Side-chain substitutions in a minibinder against Breznakia thiol peroxidase

Target, the thiol peroxidase from Breznakia: MQKKHLYTRNLEPITAGTRLPNIVIFDNHEEEIDLHMIKKNKVYITVPSFGNHAIMNEIAKLDTIFKDFEDIDFYLISNEPVYTQKRLGSSKKLKTFKFLSDFKLRNFARYTGTYIYEISSLVKSIFIINEYDEIKYVQYYDDLYSNIDANIVVKELNNLLDI

Starting minibinder, 81 residues: MEYFKPELDDFIDNLDDFLEANGITSPSDIDLDNPRQYLFLFFYINFYLDLLAEHPEKAKLSADEIFELFKEDLRERKRKR

A model of the two together, with the target as the first chain:
């Protein structure tokens, strides 16, 4: 249940226990990436904007925590164009996150229910996915300001790695 | 907001002309494929996010109401120049 604001969403949220839909998105080099071709454990975090200081300060803290999970790929996603993501994201000196842009194809939003019409952007969310594209954990943050609970995420990453 | 400051200053100076020329009365009128309108959306989104972080009680406002607050914020900045 959302705590503070009702938003108009493009699709019902995805639940854990299913396979992530096949999604094509653009990477930081403006090349198409088929997410099902990533044969590793991976995490996708969506955000409304790489330009919001509170959000990106949170991301920087998670980046530091995640650096110790070498067998997992971490991706940060917005629907901003690649050139915008590069300009905004470079100021945070992230070491772990790789950027994906849903600007051109809008497919991540279409198939995951992360698009909120009121802000024309992706709500903050996190997807923890194994090498077979099975979703092990997912959380949407529709109130637009609640933080990702790093303790829960670390627990779920340890479960993913059987430790 | 430090990002895109010259562009923000341009929007502050020319808001009403920009809105009229592009037919923008609500956030849904913003053309995401137009680079200048996309940049306007960027400032609106970040105003929205910052407003709710500072004033969570405003989560009851509609997107249109928050858009009016955004426009008034820009008009007030112009008046203070």

The target site was built mostly from loops, including P48 to N52, N79 to P81, E118 to S121 and D143 to Y145, with a helix supplying T84, R87, L88 and S91. The binder met it mainly through helix 2, with further contacts from its loops and later helices. All structures and binding effects here were computed, and would need confirming by experiment. Each variant was made from the running best and compared with it.

A59Q, in binder helix 3, left predicted binding essentially unchanged. Alanine had no stable contact, and glutamine only grazed target K4, H5, D143 and Y145, apparently too lightly to matter. The starting design remained the running best.

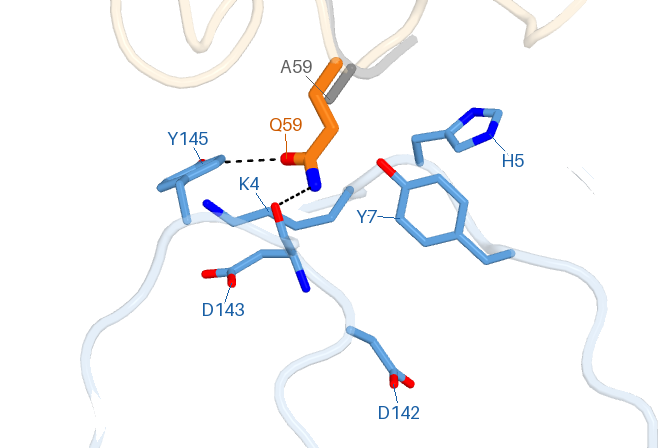
A59Q near target K4, H5, D143 and Y145, with the old side chain gray, the new one orange and target residues blue. Each close-up shows one of several predicted models, with close polar atoms joined by dashes; a bond that most other predictions lack is treated as absent in the text.

F4L, in the binder's N-terminal loop, lowered predicted affinity. Phenylalanine had brushed target R87 and L88, and leucine settled against R87. Binder Y3 gained a backbone hydrogen bond to R87 but lost its bond to target S91, and binder L32 left target S120. Those losses may have outweighed the gains.

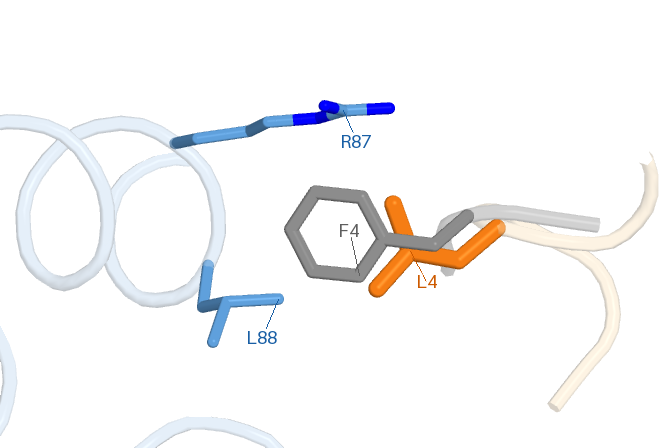
F4L beside target R87 and L88.

The pair F42K and A59S was disfavored by the calculation. In helix 2, lysine traded the ring's packing on target G51 and L88 for a salt bridge with E80 and a hydrogen bond to the P48 backbone. Serine reached target H5 and Y145. Binder Y3, Y44 and N46 each lost a hydrogen bond, a possible cost that could not be assigned to either substitution.

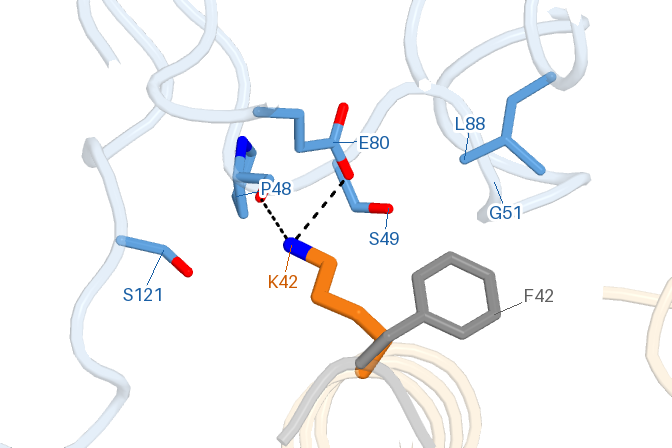
F42K among target P48, G51, E80 and L88.

Y48F with P56I sharply reduced predicted binding. Binder Y48, in helix 2, had rested on target I119 and L144, and P56, in helix 3, on target Y145. The variant could not be placed reliably on the target, so there were no new contacts to show which change was responsible.

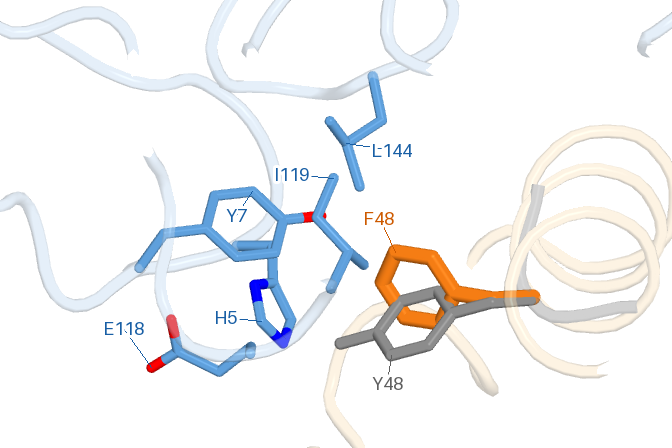
Y48F laid onto the earlier design's pose, near target Y7, I119 and L144.

Predicted affinity decreased with Y48A alone. Alanine made no lasting contact where tyrosine had covered target I119 and L144, suggesting that this hydrophobic patch needed a larger side chain.

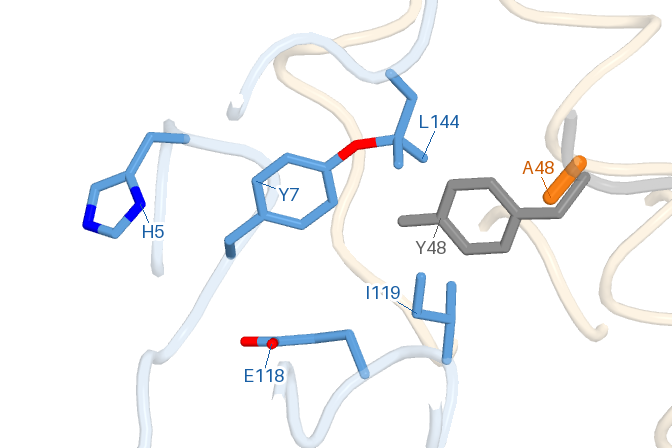
Y48A facing target I119 and L144.

The calculation strongly disfavored Y48T combined with L49K. Binder L49 had been seated against target P48, N52 and I55, next to the tyrosine's patch. No dependable pose emerged. Putting polar and charged groups on largely nonpolar surface was a plausible cause, though their effects could not be separated.

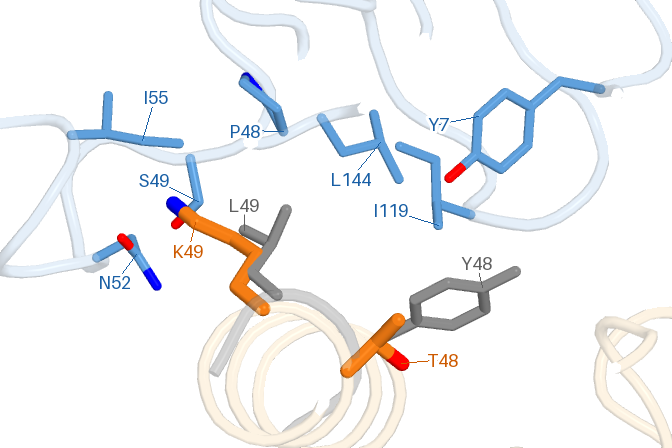
L49K and Y48T laid onto the earlier design's pose, near target P48, N52, I55, I119 and L144.

With F4D, predicted affinity was much lower. The model found no convincing placement, and the phenylalanine's light contact with target R87 and L88 did not explain so large an effect.

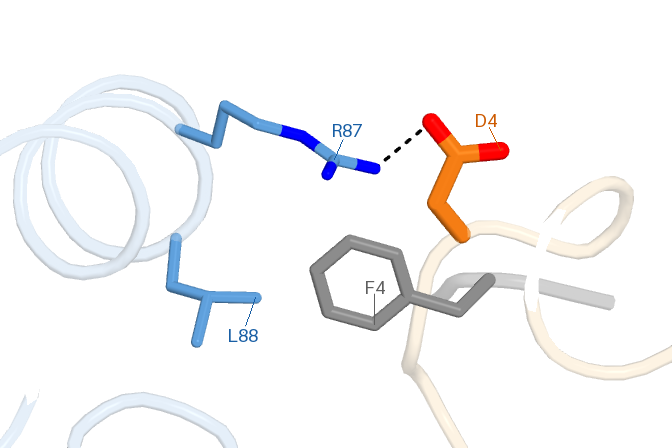
F4D next to target R87 and L88.

F42L improved predicted binding and became the running best. Leucine lay against target E80 instead of G51 and L88. The binder's N-terminus adjusted too: M1 made a backbone-to-backbone hydrogen bond with target G51 and touched L88, while binder Y3 shifted from L88 to R87. The smaller side chain may have made room for this arrangement.

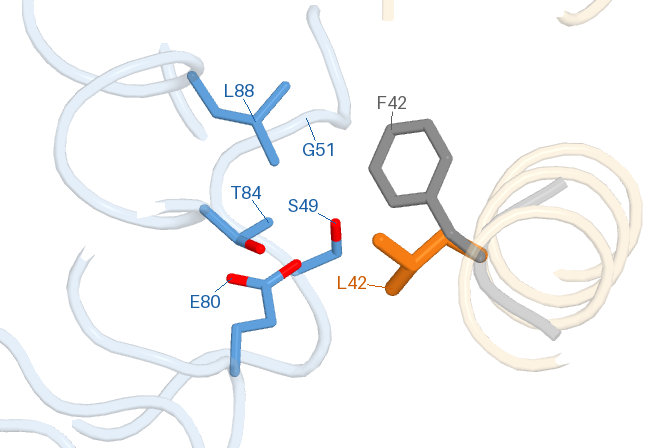
F42L surrounded by target G51, E80, T84 and L88.

P56K was expected to hurt binding. Lysine leaned on target Y145 just as proline had, so the contacts offered no explanation. Proline's rigidity may have helped shape this part of helix 3.

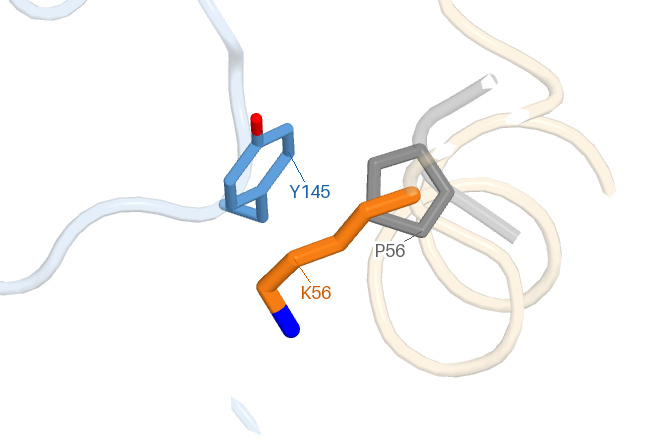
P56K beside target Y145.

F4L, tried again with L42 in place, left predicted affinity about the same and was not kept. Phenylalanine now sat against target R87 and L88, whereas leucine only skimmed them. The contrast with the earlier F4L variant suggested that the effect depended on how the binder's N-terminal loop was arranged.

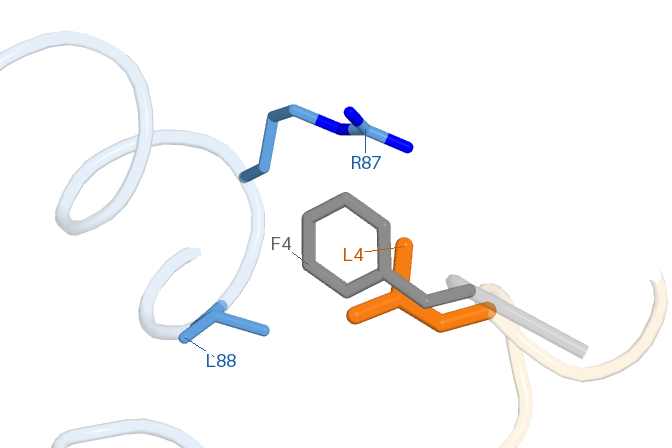
F4L near target R87 and L88.

Predicted affinity increased with L41H, in helix 2, and it was carried forward. Histidine kept leucine's contact with target S120 and added a hydrogen bond to the I119 backbone. Loops often leave backbone groups available for bonding, which probably suited a polar ring better than a hydrocarbon.

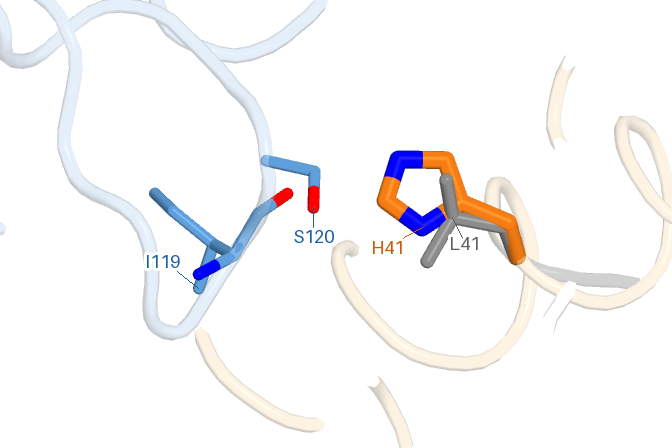
L41H alongside target I119 and S120.

L42F together with I45K was favored by the calculation, giving a new running best. The restored phenylalanine returned to target G51 and L88, and binder Y3 regained its hydrogen bond to S91, although binder L52 eased off target L144. Lysine kept isoleucine's packing on target I119 while adding a salt bridge with E80 and hydrogen bonds to S121 and the P48 backbone. Its hydrocarbon stem and charged tip seemed well matched to that mixed pocket, but the gain belonged to the pair.

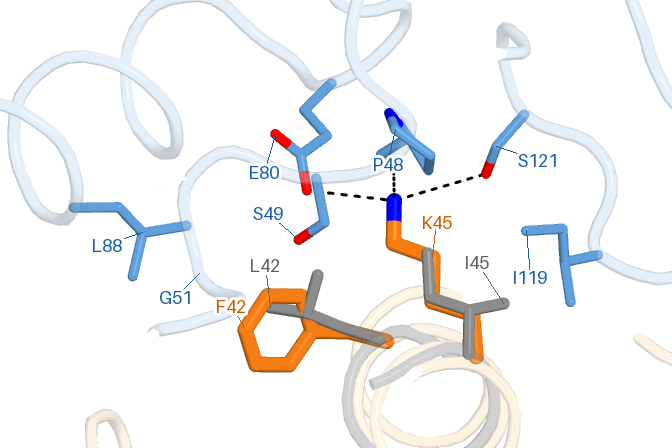
I45K and L42F among target P48, G51, E80, L88, I119 and S121.

L49A greatly reduced predicted binding. Leucine had been nestled among target P48, N52, I119 and L144, and the alanine variant had no trustworthy pose. A methyl group was probably too small to fill the space where these loops met.

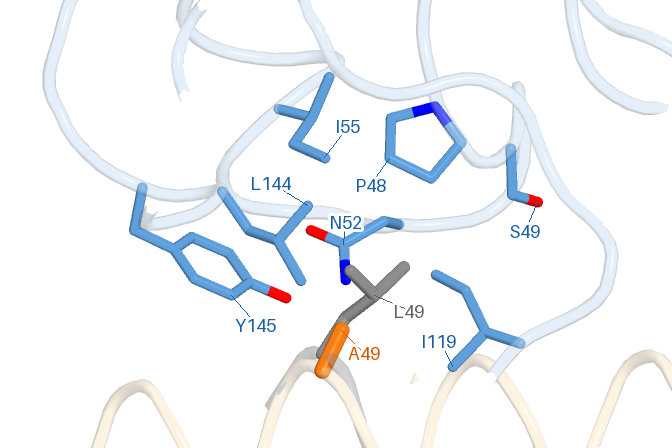
L49A amid target P48, N52, I119 and L144.

Predicted affinity decreased steeply with K45E. Glutamate still touched target P48 and hydrogen-bonded to S121, but the E80 salt bridge, the P48 backbone bond and the I119 packing were gone. Binder H41, N46 and Y48 also lost contacts. Repulsion from target E80 was a likely cause, supporting a role for positive charge here.

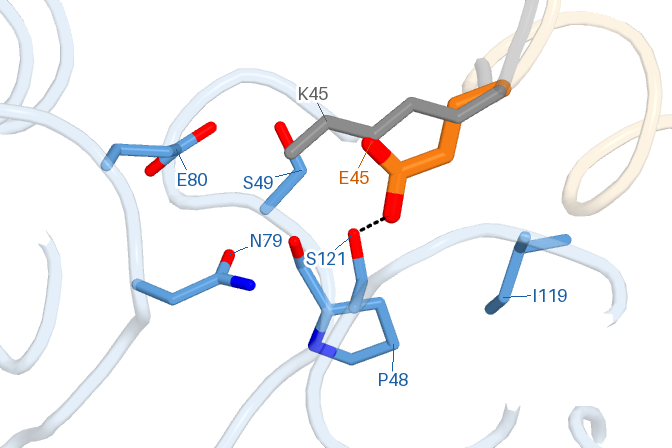
K45E near target P48, E80, I119 and S121.

N46Q plus L49Y, both in helix 2, was strongly disfavored by the calculation. Asparagine had hydrogen-bonded to target S49 and to the side chain and backbone of N52, while glutamine held only S49. Tyrosine retained much of leucine's packing, exchanged target I119 for I55 and bonded to the L144 backbone, and binder L52 gained contacts with L144 and Y145. Either the lost N52 bonds or the added bulk could have outweighed these gains.

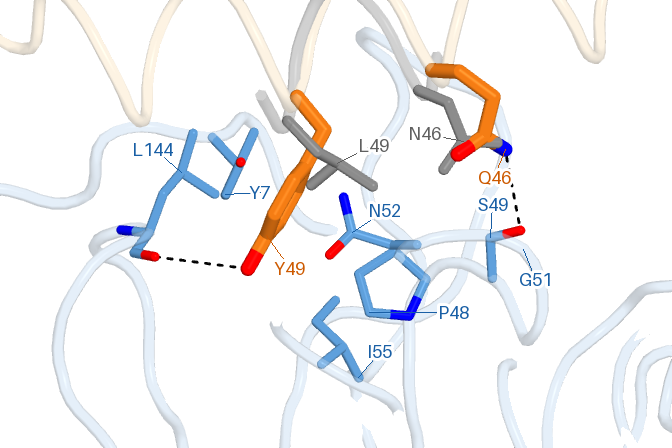
L49Y and N46Q facing target S49, N52, I55 and L144.

L52G gave far lower predicted affinity. This helix 2 leucine had only glancing contact with target L144 and Y145, yet without it the binder could not be positioned with confidence. The contacts did not account for that, but glycine's tendency to destabilize helices might.

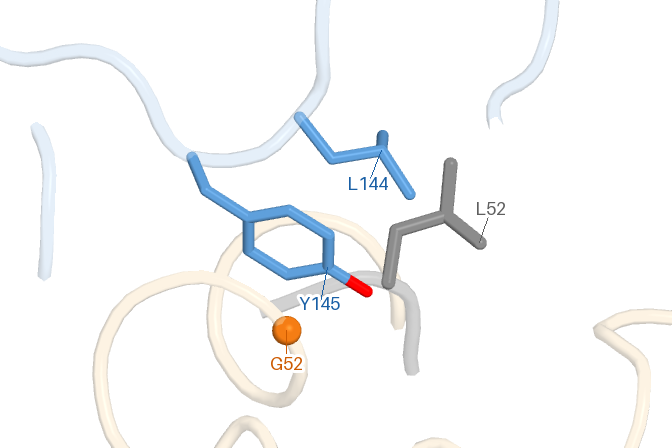
L52G next to target L144 and Y145.

Predicted binding was effectively unchanged by D33Q, in a binder loop. Aspartate's salt bridge with target R106 disappeared and glutamine found no steady partner, so the bridge apparently contributed little. The running best kept D33.

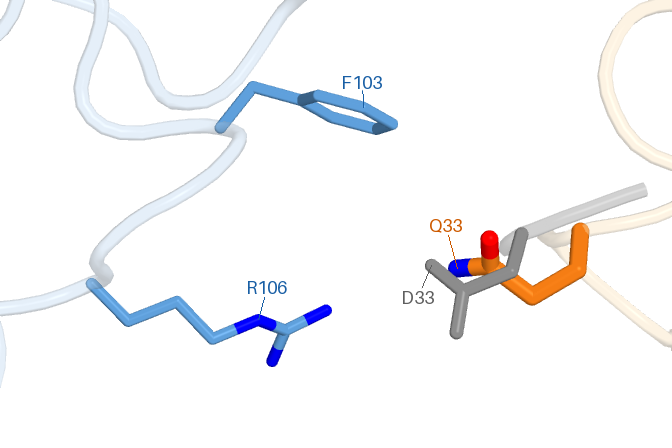
D33Q near target F103 and R106.

For Y38W with Y48F, predicted affinity was higher, and both were kept. In helix 2, binder Y38 had touched target P81 and F103, whereas tryptophan spread across E80, P81 and T84. Binder F48 preserved tyrosine's contacts with target E118, I119 and L144 and added Y7. Better aromatic packing at either position could explain the gain. The result also cast suspicion on P56I in the earlier Y48F pairing, although the backgrounds differed.

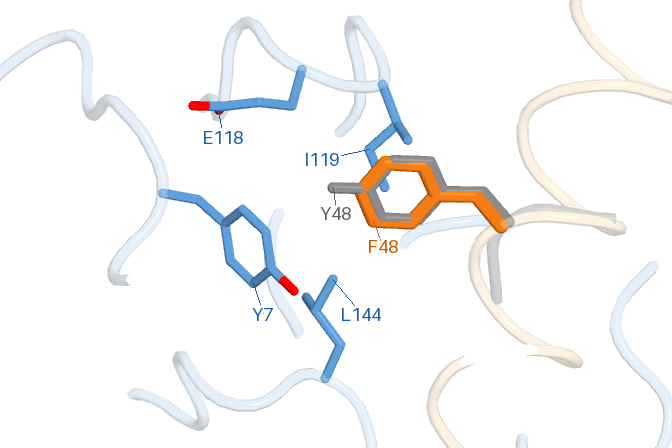
Y48F among target Y7, E118, I119 and L144.

That variant was the overall best, with predicted binding greatly improved over the start and a confidently modelled interface. It carried Y38W, L41H, I45K and Y48F, position 42 having returned to phenylalanine.

Final sequence: MEYFKPELDDFIDNLDDFLEANGITSPSDIDLDNPRQWLFHFFYKNFFLDLLAEHPEKAKLSADEIFELFKEDLRERKRKR

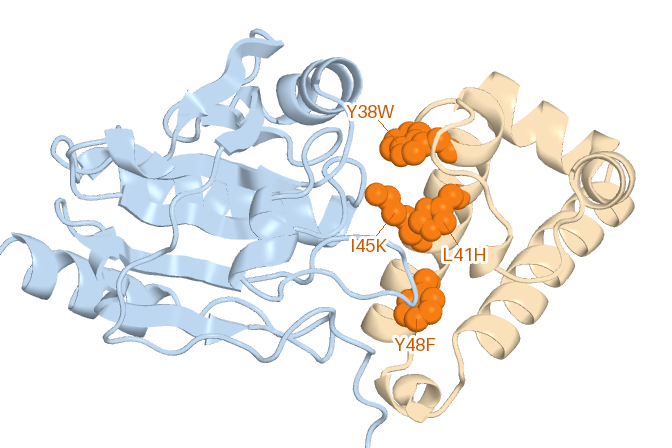
The final complex, with the target pale blue, the binder pale orange and side chains that differ from the start as orange spheres.

For this target, the predictions favored an interface carried by binder helix 2. Its nonpolar side chains were leucine at 49 where the target loops met, an aromatic ring at 48 over target I119 and L144, and tryptophan at 38 over target P81, the last tested only alongside F48. Its polar ones were histidine at 41 for the target I119 backbone, lysine at 45 for target E80, and asparagine at 46 for target S49 and N52. Binder position 42 took leucine or phenylalanine, depending on the background.

Around that core, the predictions favored keeping binder F4, L52 and P56 despite their modest contacts, and were indifferent to glutamine at 33 or 59. They argued against acidic residues at 4 or 45, alanine at 48 or 49, glycine at 52 and lysine at 56. F42K, L49K and L49Y, each tested only in a pair, also appeared in disfavored variants. New contacts were not enough to raise predicted affinity when the hydrogen bonds between binder N46 and target N52 were given up in exchange.